The target was the IrrE N-terminal-like domain-containing protein, possibly represented by a single domain: MIRQRFILSKYDWNCMVYYAVDTYYTEEILDYMHSIGCDGNMLRTAYDNINSGNLNTGVTYSNFGTRETVMVIALTSSPKEFAKSWRHECGHMATHICQALGIDPYGEEIQYIGDDIVEKTWEYAKSLLCECDCCKNKVKHLIR

The starting binder was a nanobody, numbered sequentially along its chain: EVQLVESGGGLVQAGGSLRLSCVASGITLSGSLNAWYRQPPGNERDWVATIARRSPFYADSVKGRFTVSRDNAKNTLYLQMNSLEPEDTATYYCWDDDRRIWGQGTLVTVSS

Modelled complex:
Amino acid sequence: MIRQRFILSKYDWNCMVYYAVDTYYTEEILDYMHSIGCDGNMLRTAYDNINSGNLNTGVTYSNFGTRETVMVIALTSSPKEFAKSWRHECGHMATHICQALGIDPYGEEIQYIGDDIVEKTWEYAKSLLCECDCCKNKVKHLIR
Amino acid sequence: EVQLVESGGGLVQAGGSLRLSCVASGITLSGSLNAWYRQPPGNERDWVATIARRSPFYADSVKGRFTVSRDNAKNTLYLQMNSLEPEDTATYYCWDDDRRIWGQGTLVTVSS
């Protein structure tokens, strides 16, 4: 599992991203989600998703009050499936920021928020978008 | 038959303690997510605490006062409730996520 933290300074928004997640990491991720306000049925739903063992899935949870997001991208069956999961979860985060800040989700700003999320996540995501030996080796060095 | 049976409820004075038990039969609790919920009189069922394989999680209203645990050898989920307040008065229910089942509940009454 790869862990990344970043801040979207323009929105004062904190994000934790987990990449290449398998069931071994379920409780670590639940602990972090709970620490930012995820509880009750939402915490159970996150458990069901993360601990399912299903490939090509993800979870995005945001606390609108504290401006915090956890993005979870499970193990994927191919670079194409990673690209789809990554785009999907980034879309959820962009939508959550718009909802929390009263930004029109039908305007251009949600697109720029999406661009910023892509910019922040690119250095990790690009190594998961490829199966060449160089990228596989980079992924191995990022996994702890 | 698959079932969860809660016990340990009763009448207790404010500031007191109780330990609730939930015994599972026909299923194994280890490796599942288990939870305690409570339903105050005339209200909806509220989340209290959850335990995954090892990690516990708590509602803010019970944090520091309640402890959830599981004894895998006895196939039993516990809720240790300390510093009880009248607002803790409710029927307490056990939940198993793998089978998506509830227990029948145990009544806790906290008097002032």

All structures and effects on binding described here came from computation rather than experiment.

The first variant carried Phe57Gln in CDR2, where the phenylalanine lay against Leu30, Asp31, His34 and Leu43 of the target. The predicted effect was strongly negative, and the starting sequence remained the working design. The variant could not be placed on the target with confidence. A flexible, polar glutamine was probably a poor substitute for a flat ring over this partly hydrophobic patch.

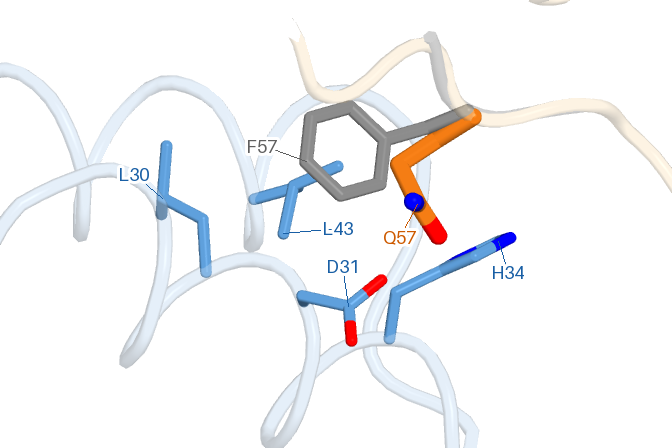
Phe57Gln overlaid on the earlier design's pose, with the old side chain in gray, the new one in orange and target residues Leu30, Asp31, His34 and Leu43 in blue. The close-ups each come from a single predicted structure, whose polar contacts are dashed; a bond that most other predictions lack is treated as absent in the text.

Asp97Asn altered a CDR3 aspartate that rested on the target's Arg44 and sat close to the like charge of its Asp48. The swap was predicted to boost binding and entered the working design. Asn97 formed a hydrogen bond to Asp48. Replacing a carboxylate with an amide of nearly the same shape likely removed a repulsion while supplying a donor for the target's acid.

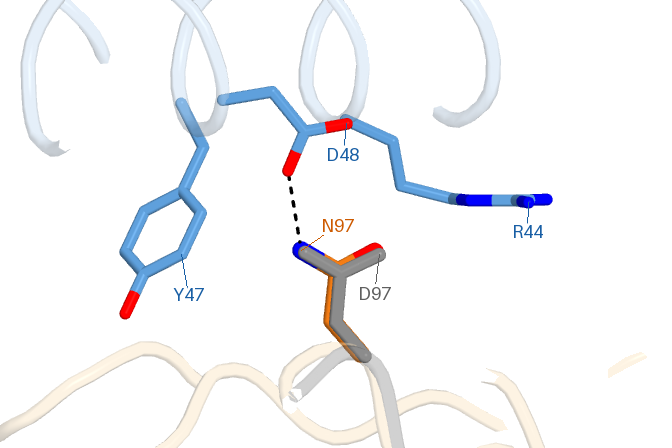
Asp97Asn with Arg44, Tyr47 and Asp48 of the target.

Tyr58Gln changed a CDR2 residue whose backbone was hydrogen-bonded to the target's His34. This variant underperformed the working design by a wide margin in silico and was set aside. Gln58 only grazed His34, and the hydrogen bond was gone. Since that bond did not involve the side chain, the tyrosine ring may have acted indirectly, by holding this stretch of backbone in position.

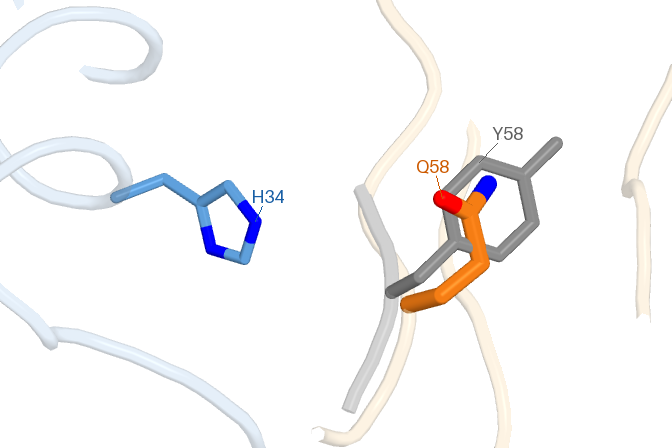
Tyr58Gln with the target's His34.

Phe57Tyr added a hydroxyl to the ring that covered target residues Leu30, Asp31, His34 and Leu43. The swap was expected to enhance affinity and was carried forward. Tyr57 preserved all of that packing and added a hydrogen bond to Asp31. Tyrosine apparently suited the mixed character of the patch, offering a ring to the leucines and histidine and a donor to the aspartate.

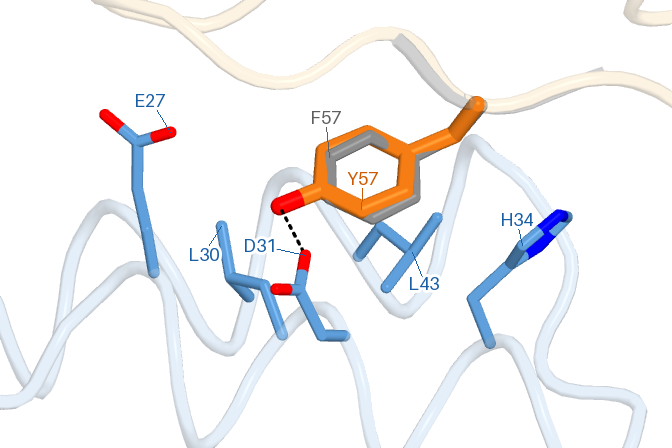
Phe57Tyr with Glu27, Leu30, Asp31, His34 and Leu43 of the target.

In CDR3, Arg100Lys exchanged one basic residue for another at a position that formed a salt bridge with the target's Asp48. The predicted effect was positive, so the working design took on the lysine. Lys100 made the same salt bridge. The smaller charged group may have fitted the site more easily, but the contacts alone did not account for the gain.

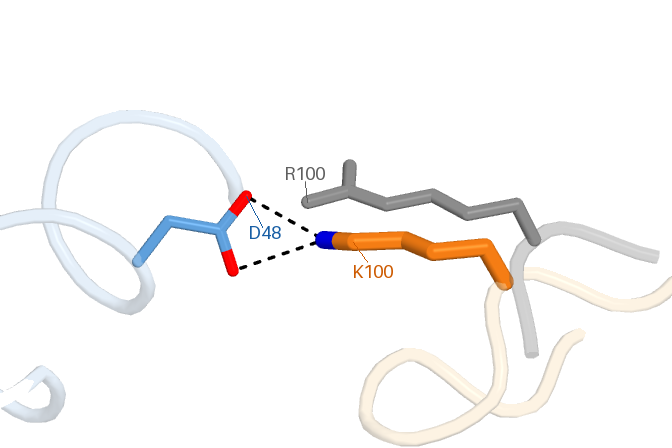
Arg100Lys with the target's Asp48.

Leu33Asn replaced the CDR1 leucine that leaned on the target's Tyr47. It was predicted to diminish binding sharply, and the leucine stayed. No reliable model of the complex emerged. Asparagine is close to leucine in size but polar, so it plausibly failed to reproduce a snug nonpolar fit against the tyrosine ring.

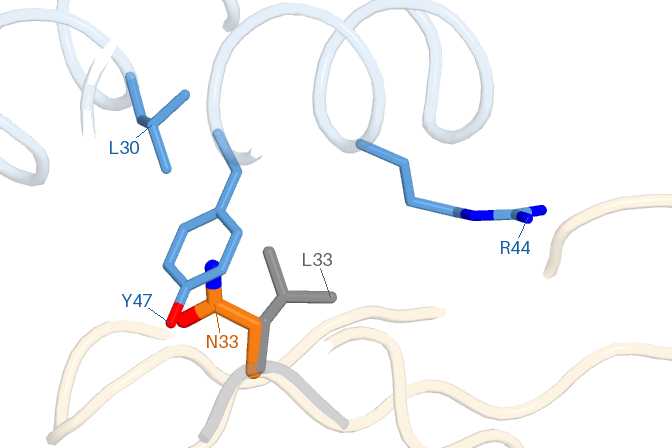
Leu33Asn overlaid on the earlier design's pose, with target residues Leu30, Arg44 and Tyr47.

Asn97Leu made the reverse kind of exchange in CDR3, at the asparagine that was hydrogen-bonded to the target's Asp48. This swap was expected to hurt considerably and was not kept. The binding mode became uncertain. A leucine side chain cannot form hydrogen bonds, and it would have put a hydrocarbon group beside the target's charged Arg44 and Asp48, which probably needed a polar neighbor.

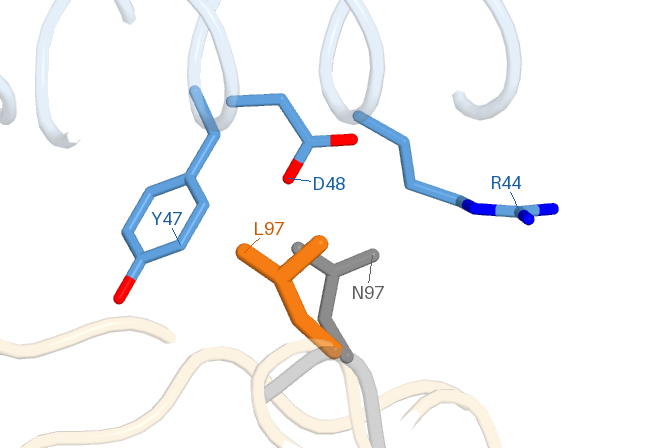
Asn97Leu overlaid on the earlier design's pose, with target residues Arg44, Tyr47 and Asp48.

Ser55Asn lay in CDR2, where the serine bonded to the target's Glu27 through its backbone and to both Glu27 and Asp31 through its hydroxyl. The variant outperformed the working design in silico and replaced it. Asn55 kept the backbone bond to Glu27 and the bond to Asp31, while its side chain now rested against Glu27 without bonding to it. Elsewhere, the backbone of the binder's Gly31 gained a hydrogen bond to the target's Tyr47, binder Leu33 reached target Arg44, and binder Arg53 bonded to the backbone of target Thr23. The benefit may therefore have come from a small resettling of the loops more than from the asparagine's own contacts.

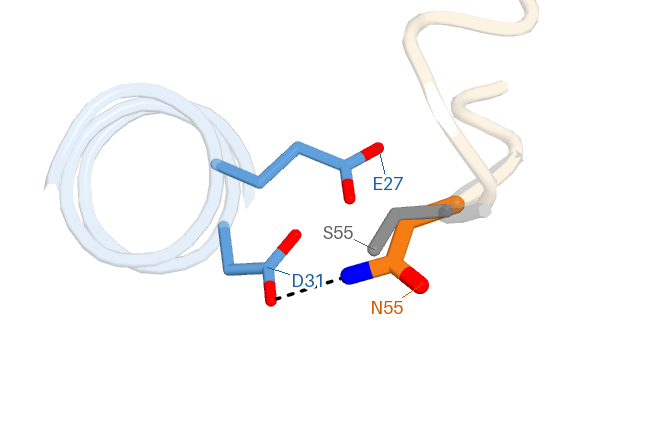
Ser55Asn with Glu27 and Asp31 of the target.

Tyr57Glu put an acid in place of the ring that lay across the target's Leu30, Asp31, His34 and Leu43 and donated a hydrogen bond to Asp31. A large reduction in affinity was predicted, and the working design was unchanged. The variant had no dependable pose. Glutamate gave up the aromatic surface, as glutamine had, and would also have brought a negative charge near the target's Asp31 and Glu27.

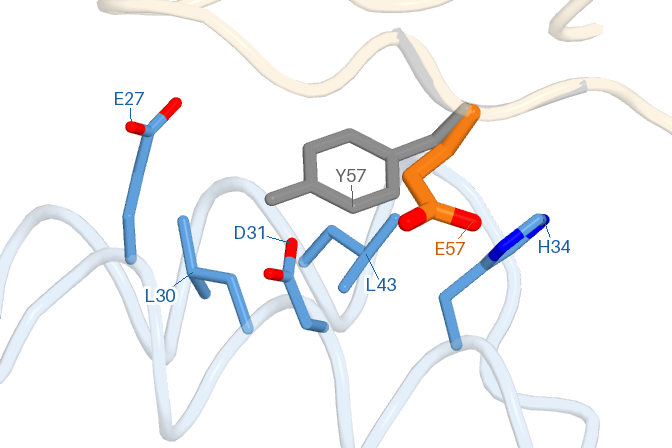
Tyr57Glu overlaid on the earlier design's pose, with target residues Glu27, Leu30, Asp31, His34 and Leu43.

Pro56Ile affected a CDR2 proline that had no consistent contact with the target. Its predicted effect was strongly negative, and the proline was retained. Ile56 made no lasting contact either, but the interface shifted around it. The binder's Arg54 came to rest on the target's Glu27, while its Asn55 and Tyr57 bonded to the target backbone at Glu27 and Asp31, respectively. Meanwhile, binder Gly31 lost its bond to target Tyr47, binder Leu33 left target Arg44, and the framework residue Trp47 left target Leu43. Proline restricts backbone rotation, so it may have held CDR2 in a shape that let the rest of the binder seat well.

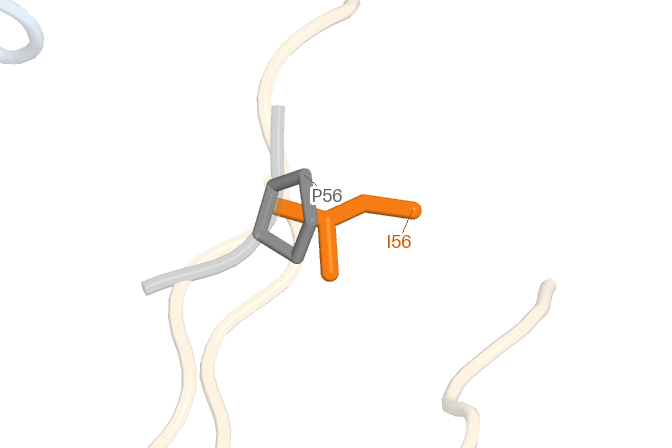
Pro56Ile, with no target residue near enough to be drawn.

Leu33Ile substituted an isomer for the CDR1 leucine, which by then touched both Arg44 and Tyr47 of the target. The variant fell far short of the working design in silico and was dropped. Its position on the target could not be modelled confidently. Together with the asparagine result, this suggested that the site needed both the nonpolar character and the shape of leucine, since isoleucine is similarly hydrophobic but branches closer to the backbone.

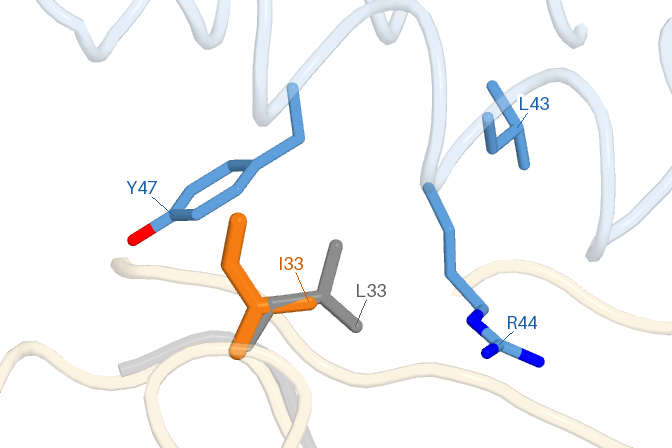
Leu33Ile overlaid on the earlier design's pose, with target residues Leu43, Arg44 and Tyr47.

Ala52Phe/Asn55Ser/Asn97Gln combined swaps in CDR2 and CDR3. Beforehand, Ala52 touched the target's Glu27, Asn55 lay against Glu27 with hydrogen bonds to it and to Asp31, and Asn97 bonded to the target's Asp48. The combination was expected to help and became the working design. Phe52 spread across target residues Thr26, Glu27 and Tyr47, and the restored Ser55 again bonded to both Glu27 and Asp31 through its hydroxyl. Gln97 formed hydrogen bonds to the target's Arg44 and Asp48 and lay against these and Tyr47.

Other contacts moved as well. The binder's Asp98 gained a hydrogen bond to target Tyr47, its Trp47 met target His34, and its Leu33 lost touch with target Arg44. Binder Arg53 gave up bonds to the target's Thr26 and Glu27 and gained one to the backbone of Tyr24. The larger ring at position 52 may have filled open space, and the longer amide at 97 may have bridged opposite charges, but no swap was tested alone in this background, so none could be credited individually.

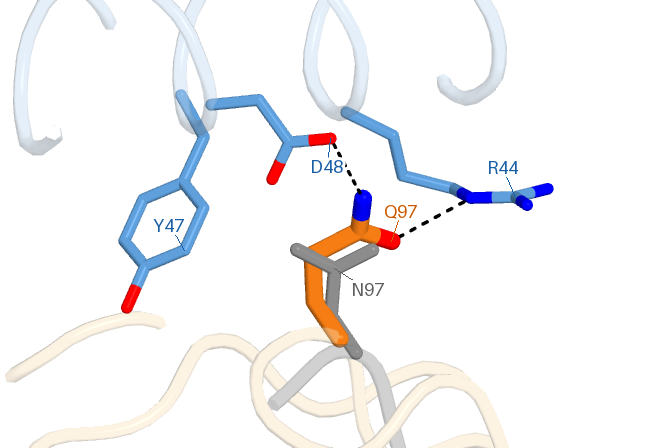
The Asn97Gln swap with Arg44, Tyr47 and Asp48 of the target.

Tyr57Asn placed a short amide where the tyrosine covered the target's Leu30, Asp31, His34 and Leu43 and bonded to Asp31. It was expected to reduce affinity greatly, and Tyr57 remained. No convincing complex was obtained. Asparagine could in principle donate a hydrogen bond, but it was probably too small and polar to replace the ring's packing.

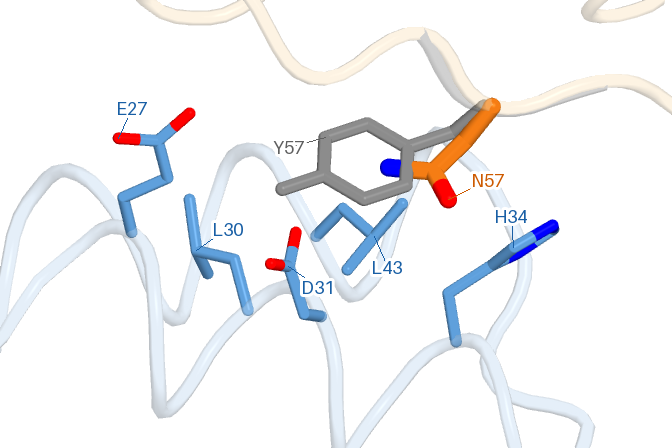
Tyr57Asn overlaid on the earlier design's pose, with target residues Glu27, Leu30, Asp31, His34 and Leu43.

Ser32Tyr enlarged a CDR1 residue that only brushed the target's Tyr47. The swap was predicted to diminish binding and was not adopted. Tyr32 had similarly marginal contact with Tyr47, so the added bulk created no useful interface. The contacts gave no clear reason for the decline, although a large ring might have disturbed the loop next to the binder's Leu33.

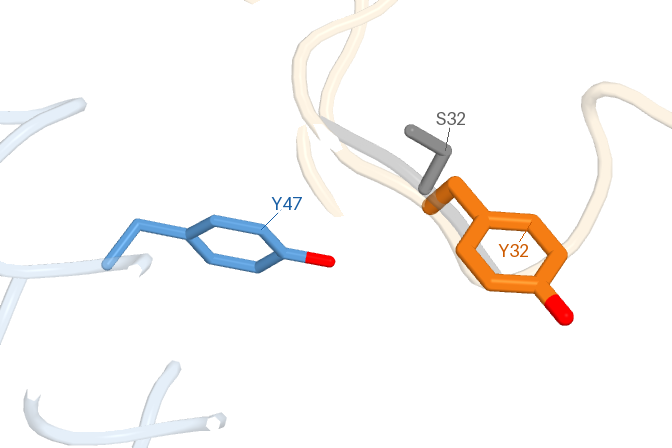
Ser32Tyr with the target's Tyr47.

Tyr57Glu/Gln97Arg/Asp98Lys changed charges in CDR2 and CDR3 together. Tyr57 had occupied the target patch around Leu30, Asp31, His34 and Leu43, Gln97 had linked the target's Arg44 and Asp48 beside its Tyr47, and Asp98 had rested on and bonded to that tyrosine. The variant underperformed severely in silico, and none of the swaps was kept. Modelling yielded no trustworthy pose. Tyr57Glu had already been very unfavorable alone and could have explained the result. Arg97 might also have been repelled by the target's Arg44, but the separate effects of the CDR3 swaps remained unknown.

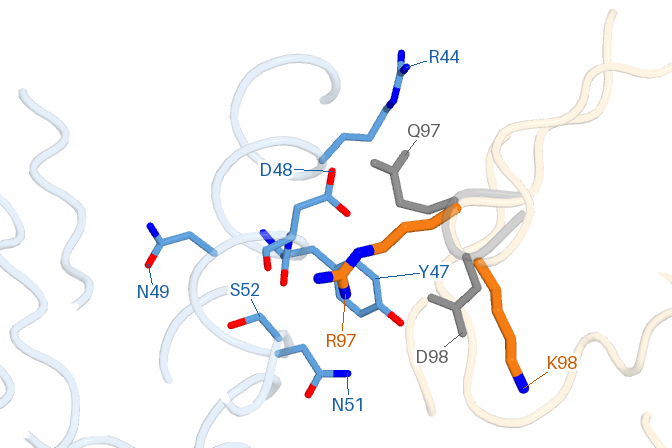
Gln97Arg and Asp98Lys overlaid on the earlier design's pose, with target residues including Arg44, Tyr47, Asp48 and Asn51.

Tyr57Arg introduced a positive charge in place of the ring that contacted the target's Leu30, His34 and Leu43 and bonded to its Asp31. The swap was expected to hurt binding badly, leaving the working design as it was. The variant's placement was again uncertain. Although arginine could in principle pair with the target's Asp31 or Glu27, charge evidently did not compensate for the missing ring, consistent with every other nonaromatic residue tried here.

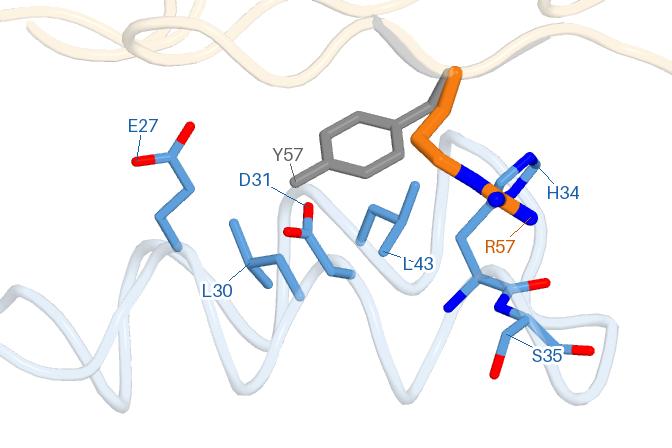
Tyr57Arg overlaid on the earlier design's pose, with target residues including Glu27, Leu30, Asp31, His34 and Leu43.

The best design overall was the one produced by Ala52Phe/Asn55Ser/Asn97Gln. It differed from the start by Ala52Phe/Phe57Tyr/Asp97Gln/Arg100Lys, with position 55 back at serine. It far outperformed the starting nanobody in silico, and its interface was modelled with confidence.

Its sequence was: EVQLVESGGGLVQAGGSLRLSCVASGITLSGSLNAWYRQPPGNERDWVATIFRRSPYYADSVKGRFTVSRDNAKNTLYLQMNSLEPEDTATYYCWDQDRKIWGQGTLVTVSS

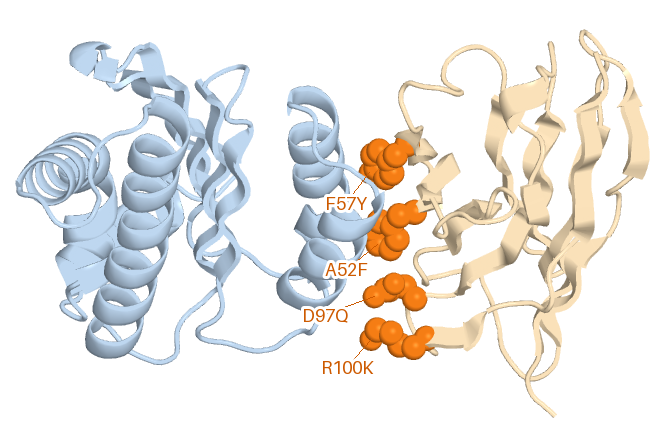
The whole final complex, with the target in pale blue, the binder in pale orange and side chains that differ from the start as orange spheres.

On this largely helical target surface, the predictions favored an aromatic residue at binder position 57 over the target's Leu30, His34 and Leu43, preferably tyrosine to bond with Asp31. They favored leucine at 33 against the target's Tyr47, a neutral amide at 97 beside its Arg44 and Asp48, and lysine over arginine at 100 to pair with Asp48. Serine or asparagine at 55 supplied hydrogen bonds to the target's Glu27 and Asp31, and phenylalanine at 52 spanned Thr26, Glu27 and Tyr47, though it was assessed only in combination. The binder's Tyr37, Trp47, Arg53, Arg54, Trp95 and Asp98 completed the modelled interface but were never varied alone.

The predictions disfavored nonaromatic polar or charged residues at 57, asparagine or isoleucine at 33, an acid or leucine at 97, and tyrosine at 32. They also favored keeping the binder's Pro56 and Tyr58, whose side chains seemed to matter more for shaping CDR2 than for touching the target.